The binder covers a largely helical surface, edged by loops, on a DUF302 domain-containing protein from a Bdellovibrionales bacterium. It is a helical minibinder of 67 residues. Every structure and binding outcome described here comes from computer prediction, not measurement.

Target sequence: MKLLLTLLVAGMFNAPTAWSAAGLVSVASQNDVQRTVDLLKQKAKTFGFEVVLVLDNASKTKDKKHGKLLLLDNPKHEWPLLSKSDTIGVDLPLKVLTFADKEGQVWMTYMDPRSIAARHNVSDSDEAEKLADALSSLTLVAATGKRQN

Starting binder: SPEERVMQLISESDELRERIVEATEETYQEGMNAKEILLIVLEVIKEFASEEDKPVVQAVIEEVKAA

In silico complex, binder last:
């Protein structure tokens, strides 16, 4: 019961999921893929991000035109991390994948910046915490924002 | 389940969705962390909810606090 509740809350409010991929966060969106991505782009600066690039990463066929990968830059918090690790640049800038699953549910997924920092032996990083809080807030807003009609 | 009911409340109301966005942006600008923001958003949902649904939202609040 506790585990099932944690998984549902994680899917609804972007809490960490049970261990299925270390540090992977999934957020259920109330919006379709395009609207979710539009809200991410529209709100990115409010949470300290610049959108560097948008790629059609998850949509490889005519039947699946709904997957998009956003690269989000935040130099204020990313540059200190880059200065602390020779390898962390492989995981930066941060990325958010937006896609529709088989049942039509739209998700945002990203690697938790705290897990990224830990993976590169950057422990107890305030900068990673700030990035995690910013991504959590941005994805919550994109998940719940008004439909464009 | 309580979580499914909360998601349903959000999906059914554009007004609630607007309130959630405003609360999230405001609390982030105030410097709150992700757990604090989530708890405040759940309180907004609870205030919006009917008297019948308030205990359901409260159950989710308590589980988030316990996590």
């Amino acid at each position: 019961m506790k585990l099932l509740l944690t998984l549902l809350v994680a899917g609804m409010f972007n809490a960490p999921t049970a261990w299925s991929a270390a540090g992977l966060v999934s957020v259920a969106s109330q919006n379709d893929v395009q609207r979710t991505v539009d809200l991410l782009k529209q709100k990115a600066k409010t949470f300290g991000f610049e959108v560097v690039l948008v790629l059609d990463n998850a949509s490889k066929t005519k039947d699946k035109k709904h997957g998009k990968l956003l690269l989000l830059d935040n130099p204020k918090h990313e540059w200190p991390l880059l200065s602390k690790s020779d390898t962390i640049g492989v995981d930066l800038p941060l990325k958010v994948l937006t896609f529709a699953d088989k049942e039509g549910q739209v998700w945002m997924t990203y690697m938790d910046p705290r897990s990224i920092a830990a993976r590169h032996n950057v422990s107890d990083s305030d900068e990673a915490e700030k990035l995690a809080d910013a991504l959590s807030s941005l994805t919550l807003v994109a998940a719940t924002g008004k439909r464009q009609n | 389940s309580p979580e499914e009911r909360v998601m349903q409340l959000i999906s059914e109301s554009d007004e609630l969705r607007e309130r959630i966005v405003e609360a999230t942006e405001e609390t982030y600008q105030e410097g709150m962390n992700a757990k604090e923001i989530l708890l405040i958003v759940l309180e907004v949902i609870k205030e919006f909810a009917s008297e019948e649904d308030k205990p359901v939202v409260q159950a989710v609040i308590e589980e988030v606090k316990a996590a």

Each mutant is made from the working design, the best binder so far, and is compared with it. All swaps are in the binder.

## Mutant 1: position 25

Does E25A bring about stronger predicted binding than that of the starting design?

Result: No, predicted binding weakens sharply. E25, in the binder's second helix, forms a salt bridge with target K43 and rests against both that lysine and target T46. Alanine has neither the charge nor the reach to do the same, and the mutant finds no reliable placement on the target. The acidic side chain probably helps anchor this helix, so E25 stays.

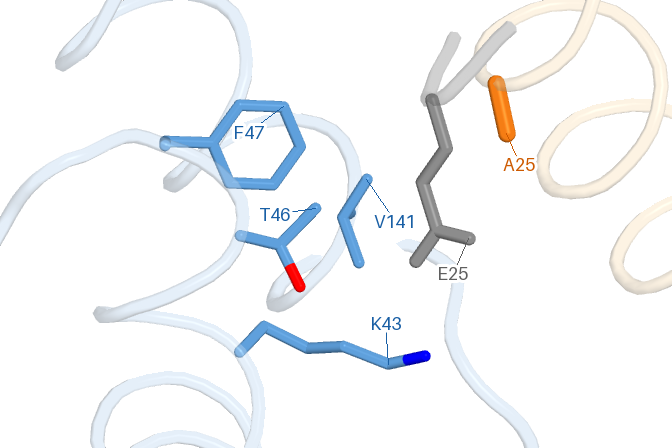
E25A overlaid on the earlier design's pose near target K43, T46 and F47, with the old side chain gray, the new one orange and target residues blue. The close-ups each come from a single predicted structure, whose polar contacts are dashed; the text follows the consensus of the predictions, so the two can differ.

## Mutant 2: position 18

Does E18S give the binder better predicted affinity?

Result: No, predicted affinity is poorer. E18, also in the second helix, pairs with K146 in a target loop. The short, neutral serine makes no lasting contact with the target. Losing the salt bridge is the likely cost, though a smaller one than the loss at position 25. The swap is dropped.

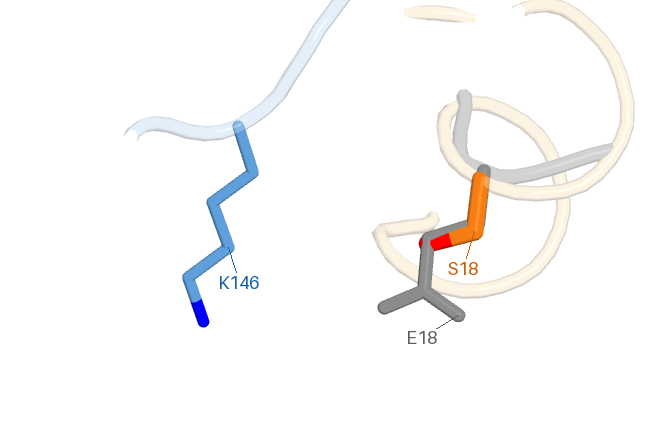
E18S beside target K146.

## Mutant 3: position 28

Is Y28L predicted to bind more poorly than the working design, or does it hold its own?

Result: It is predicted to bind far more poorly. Y28, toward the end of the second helix, lies against target F47 and A134. With leucine there, no convincing complex emerges. Leucine is hydrophobic but shorter and branched, which suggests that this site needs the reach or flat face of the tyrosine ring. Y28 is retained.

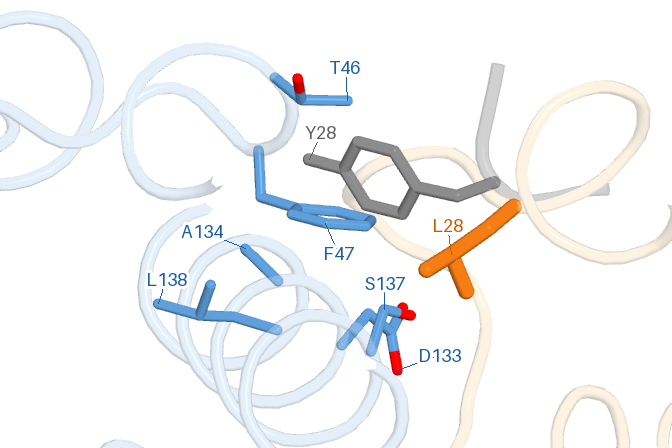
Y28L overlaid on the earlier design's pose, among target residues including F47 and A134.

## Mutant 4: positions 34 and 38

Does A34K/L38F improve predicted recognition of the target?

Result: No, predicted recognition is about the same. Both positions are in the third helix. Like A34, K34 touches target D133 and hydrogen bonds to it through the backbone. It also reaches target S136, but brings its positive charge close to target R114. F38 leans on target L140, whereas L38 met target F13. Elsewhere, binder R17 gains a hydrogen bond to the backbone of target G145 and a contact with target R147. Gains and costs may cancel, and neither swap is kept.

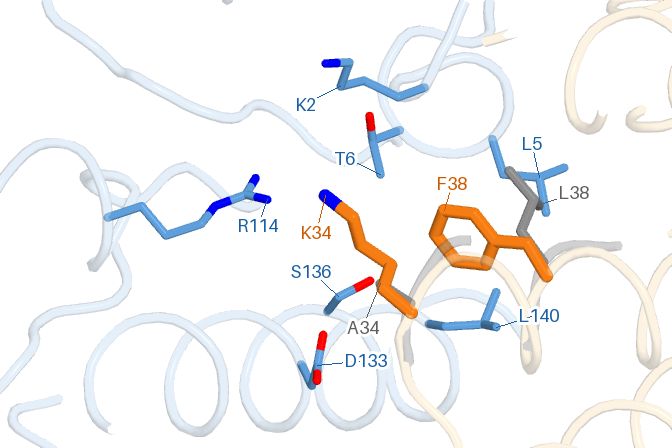
A34K/L38F with nearby target residues, including R114, D133, S136 and L140.

## Mutant 5: position 17

How does R17I alter predicted recognition of the target?

Result: Predicted recognition becomes much worse. R17, early in the second helix, lies against target T144, where a target helix gives way to a loop. The isoleucine mutant has no dependable binding pose. Arginine offers a long chain tipped with hydrogen-bond donors, well suited to the exposed backbone at a helix end, and a short, nonpolar side chain probably cannot stand in for it. R17 remains.

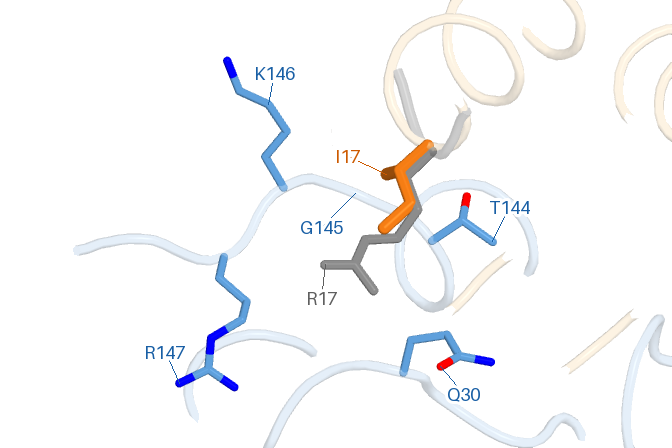
R17I overlaid on the earlier design's pose near target Q30 and T144 through R147.

## Mutant 6: position 3

Is E3P predicted to be a stronger binder?

Result: Yes, it is predicted to be stronger. E3, at the start of the first helix, sits against target L5 and V9, both hydrophobic. P3 keeps only the L5 contact, so extra contacts do not explain the gain. Removing a charge from beside a greasy surface may help, and proline is usually well tolerated in a helix's first turn. This mutant becomes the working design.

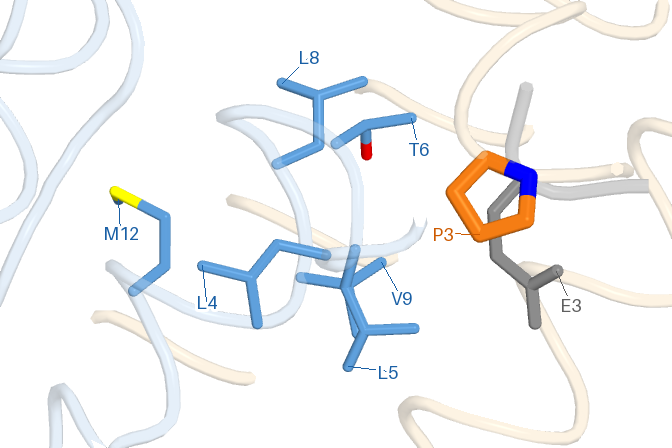
E3P beside target residues including L5, L8 and V9.

## Mutant 7: position 63

Does E63Y bring about stronger predicted binding than that of the working design?

Result: No, predicted binding weakens greatly. E63, in the fourth helix, only grazes target V9, and Y63 makes no consistent contact with the target. So small a change at the interface does not explain so large a drop. The swap is discarded.

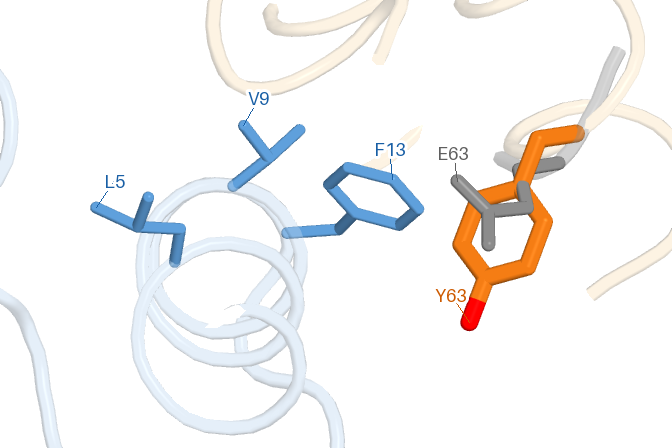
E63Y with target L5, V9 and F13.

## Mutant 8: positions 11 and 60

Does S11T/V60P give the binder better predicted affinity?

Result: No, predicted affinity is far poorer. S11, in the first helix, hydrogen bonds through its backbone to target R147, while V60, in the fourth, has no regular contact with the target. The mutant cannot be placed with confidence. Proline within a helix breaks its backbone hydrogen bonding, making V60P a plausible cause, but threonine's added branch could also matter. The two effects cannot be separated, and both swaps are dropped.

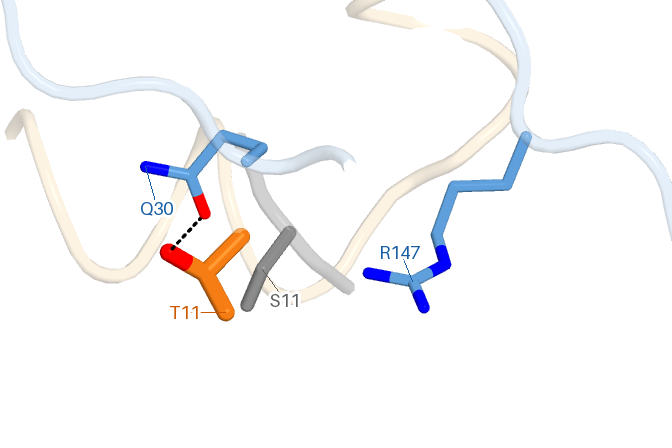
S11T near target Q30 and R147.

## Mutant 9: positions 21 and 63

Would V21Y/E63K be expected to bind more poorly than the working design, or at least as well?

Result: It is expected to bind much more poorly. V21, in the middle of the second helix, fits against target V141 and T144, and E63 just brushes target V9. No reliable complex forms with the pair. Tyrosine may be too large for the space valine fills, although the charge reversal at position 63 could contribute. Neither is carried forward.

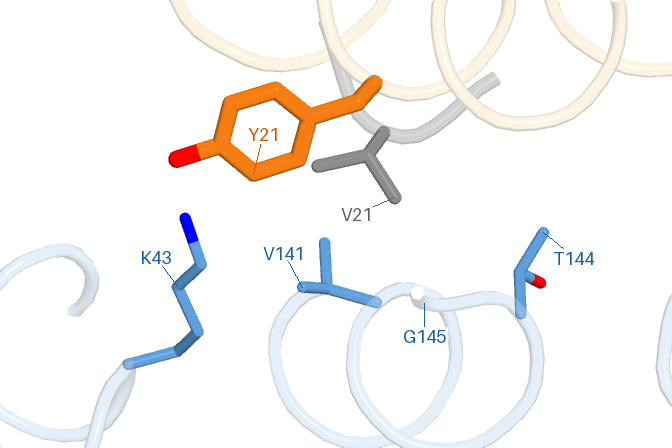
V21Y overlaid on the earlier design's pose near target K43, V141, T144 and G145.

## Mutant 10: positions 35 and 63

Does K35E/E63N improve predicted recognition?

Result: No, predicted recognition is essentially unaffected. Neither lysine nor glutamate at position 35, in the third helix, holds a contact with the target. N63 gives up the faint touch that E63 makes on target V9. That touch therefore seems dispensable, which suggests E63Y suffered from something about tyrosine itself. The working design is unchanged.

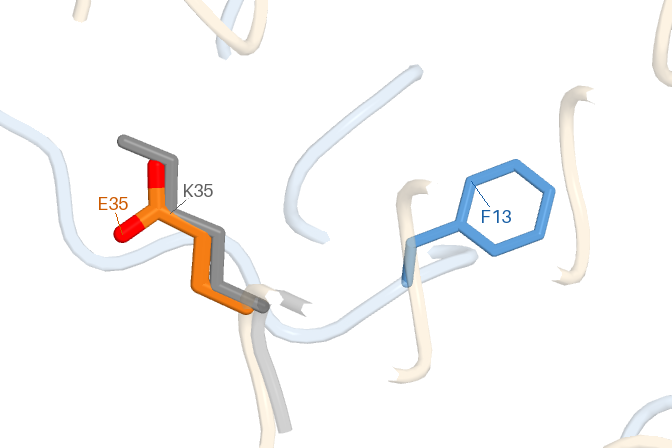
K35E with target F13.

## Mutant 11: positions 28 and 38

How does Y28F/L38K alter predicted recognition?

Result: Predicted recognition worsens greatly, and no trustworthy pose remains. Y28 lies against target F47 and A134, and L38 against target M12 and F13. Phenylalanine keeps the ring but lacks the hydroxyl, while lysine brings a charge to a hydrophobic patch. Either could be responsible, so this pair does not show whether the hydroxyl is needed. Both swaps are left behind.

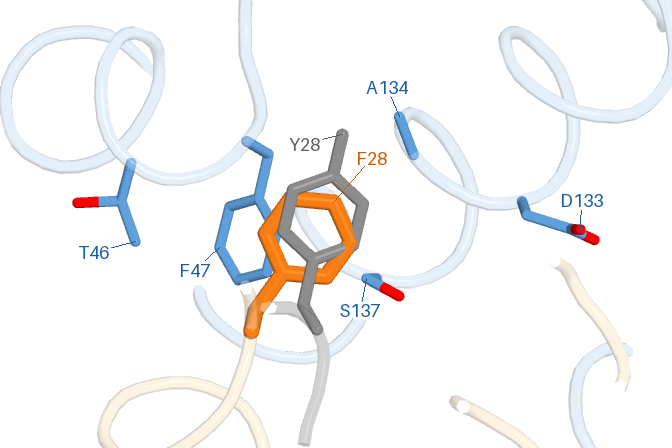
Y28F among target residues including F47, D133 and A134.

## Mutant 12: position 3

Is P3Q predicted to be a stronger binder?

Result: No, it is predicted to bind about as well. P3 touches target L5, whereas Q3 touches target A10 instead. Since neutral glutamine serves as well as proline, the earlier gain may owe more to removing glutamate's charge than to adding proline's ring. P3 stays.

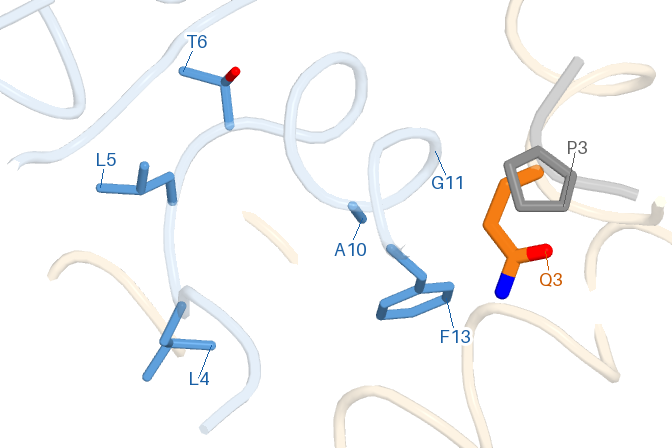
P3Q beside target residues including L5 and A10.

## Mutant 13: positions 4 and 10

Does E4R/I10D bring about stronger predicted binding?

Result: No, predicted binding is far weaker. Both residues are in the first helix, where E4 contacts target K2 and I10 rests on target Q30. The mutant has no convincing pose. Arginine could repel the target lysine, while aspartate replaces a hydrophobic contact with a charge and favors a helix less. The loss cannot be assigned to either alone, and neither is kept.

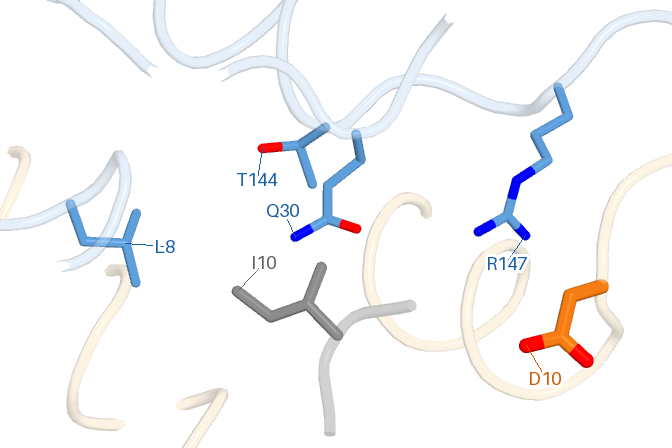
I10D overlaid on the earlier design's pose near target L8, Q30, T144 and R147.

## Mutant 14: position 28

Does Y28S give the binder better predicted affinity?

Result: No, predicted affinity is much poorer. Serine keeps a hydroxyl but lacks the ring that meets target F47 and A134, and the complex is no longer reliably placed. Taken with Y28L, this suggests that neither a small polar group nor an aliphatic one can replace the aromatic side chain. Y28 stays again.

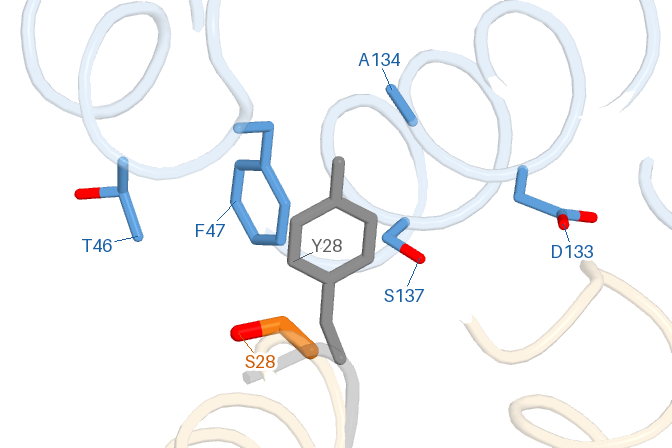
Y28S overlaid on the earlier design's pose, with target residues including F47 and A134.

## Mutant 15: positions 17 and 34

Is R17F/A34K predicted to bind more poorly than the working design, or does it keep pace?

Result: It is predicted to bind far more poorly, with no dependable pose. In the working design, R17 hydrogen bonds to target N31 and to the backbone of target T144 and G145. It also lies against target T144 and R147, despite sharing the latter's charge. A34 contacts target D133. Phenylalanine cannot make arginine's side-chain hydrogen bonds. Because A34K was tolerated alongside L38F, and R17I was damaging alone, R17F is the likelier cause. Both swaps are dropped.

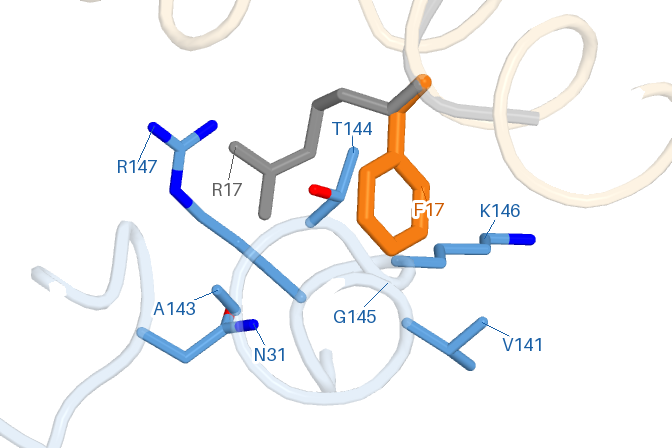
R17F overlaid on the earlier design's pose near target N31, T144, G145 and R147.

## Mutant 16: positions 7 and 38

Does M7F/L38H improve predicted recognition?

Result: Yes, predicted recognition improves. M7, in the first helix, only skims target A28 and Q30. F7 settles against both, reaches target L8 and M12, and hydrogen bonds through its backbone to target Q30. At position 38, histidine gives up leucine's contact with target M12 but keeps target F13, adds target N14, and hydrogen bonds to the backbone of target F13 and to target S136. The larger phenylalanine seems to fill available space, while histidine suits a hydrophobic patch with a polar rim. Either or both may supply the gain, and both enter the working design.

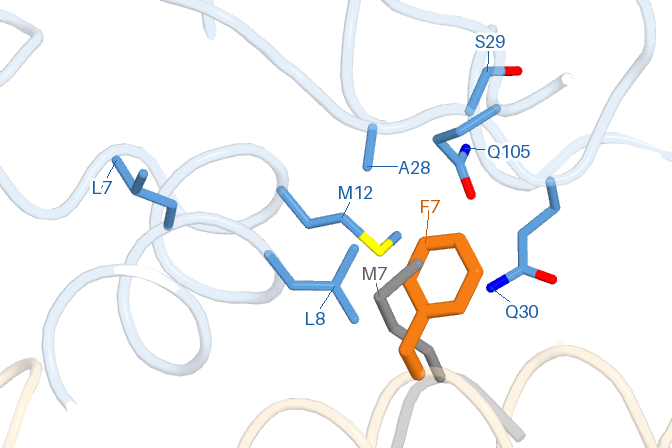
M7F among target residues including L8, M12, A28 and Q30.

## Mutant 17: position 18

How does E18D alter predicted recognition?

Result: Predicted recognition is about unchanged. In the current working design, E18 no longer holds a steady contact with the target. The shorter D18 touches target K146 and restores the salt bridge, but the backbone hydrogen bond from binder S11 to target R147 disappears. These changes may offset one another. Either acid appears acceptable here, whereas serine was not, and E18 is retained.

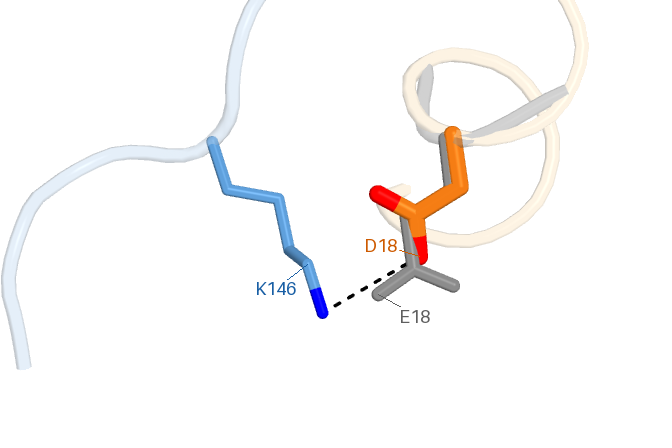
E18D beside target K146.

## Mutant 18: positions 11 and 40

Is S11G/I40T predicted to be a stronger binder?

Result: Yes, its predicted binding is stronger. G11 loses the backbone hydrogen bond that S11 makes to target R147 and only brushes that residue and target Q30. Position 40, in the third helix, has no stable target contact before or after. Elsewhere, binder F7 gains target S29, and binder R17 gains target Q30 and a hydrogen bond to the backbone of target T144. Glycine may let these neighbors settle closer, but an indirect effect of I40T cannot be excluded. Both swaps are kept.

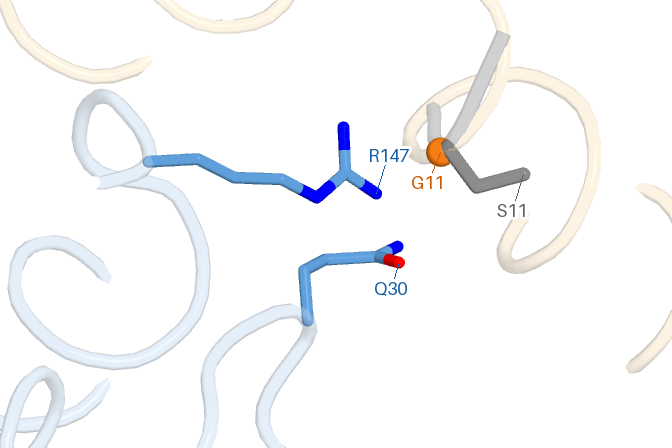
S11G near target Q30 and R147.

## The resulting design

The best design overall is mutant 18, which carries E3P/M7F/S11G/L38H/I40T. It is predicted to bind far better than the starting design, and its interface is modelled with confidence.

Final binder: SPPERVFQLIGESDELRERIVEATEETYQEGMNAKEIHLTVLEVIKEFASEEDKPVVQAVIEEVKAA

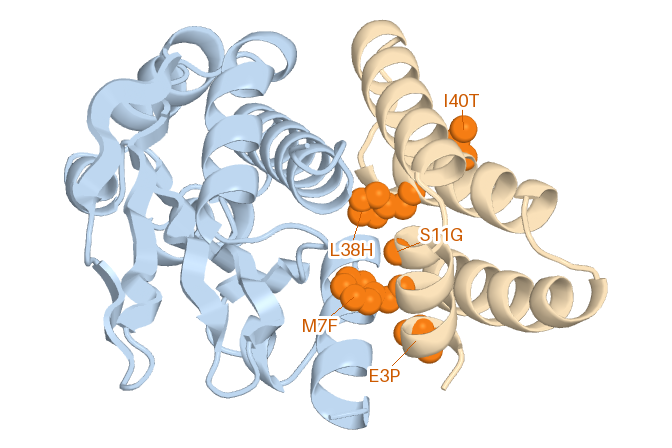
The whole final complex, with the target pale blue, the binder pale orange and side chains that differ from the start as orange spheres.

## What this target wants

The predictions favor an interface built around the binder's second helix. Its clearest needs are arginine at 17 for the backbone around target T144 and G145, glutamate at 25 for target K43, and tyrosine at 28 against target F47 and A134. In the final complex, Y28 also hydrogen bonds to the backbone of target F47. Between these anchors, binder I20, V21 and T24 cover the target helix bearing L140, V141 and T144. An acid is preferred at 18, near target K146, and binder D14 pairs with target R147.

On the flanks, the predictions favor an uncharged residue at 3, and phenylalanine at 7, near target L8 and Q30, together with histidine at 38, between target F13 and S136. Glycine at 11 is favored in combination with threonine at 40. Binder I10, A34 and L42 add contacts with target Q30, D133 and F13, respectively.

The predictions argue against nonpolar replacements at 17, removing the acid at 18 or 25, losing the ring at 28, and tyrosine at 63. Bulk at 21, a charge at 10 or 38, arginine at 4 and proline at 60 also warrant caution, though each was seen only alongside another swap.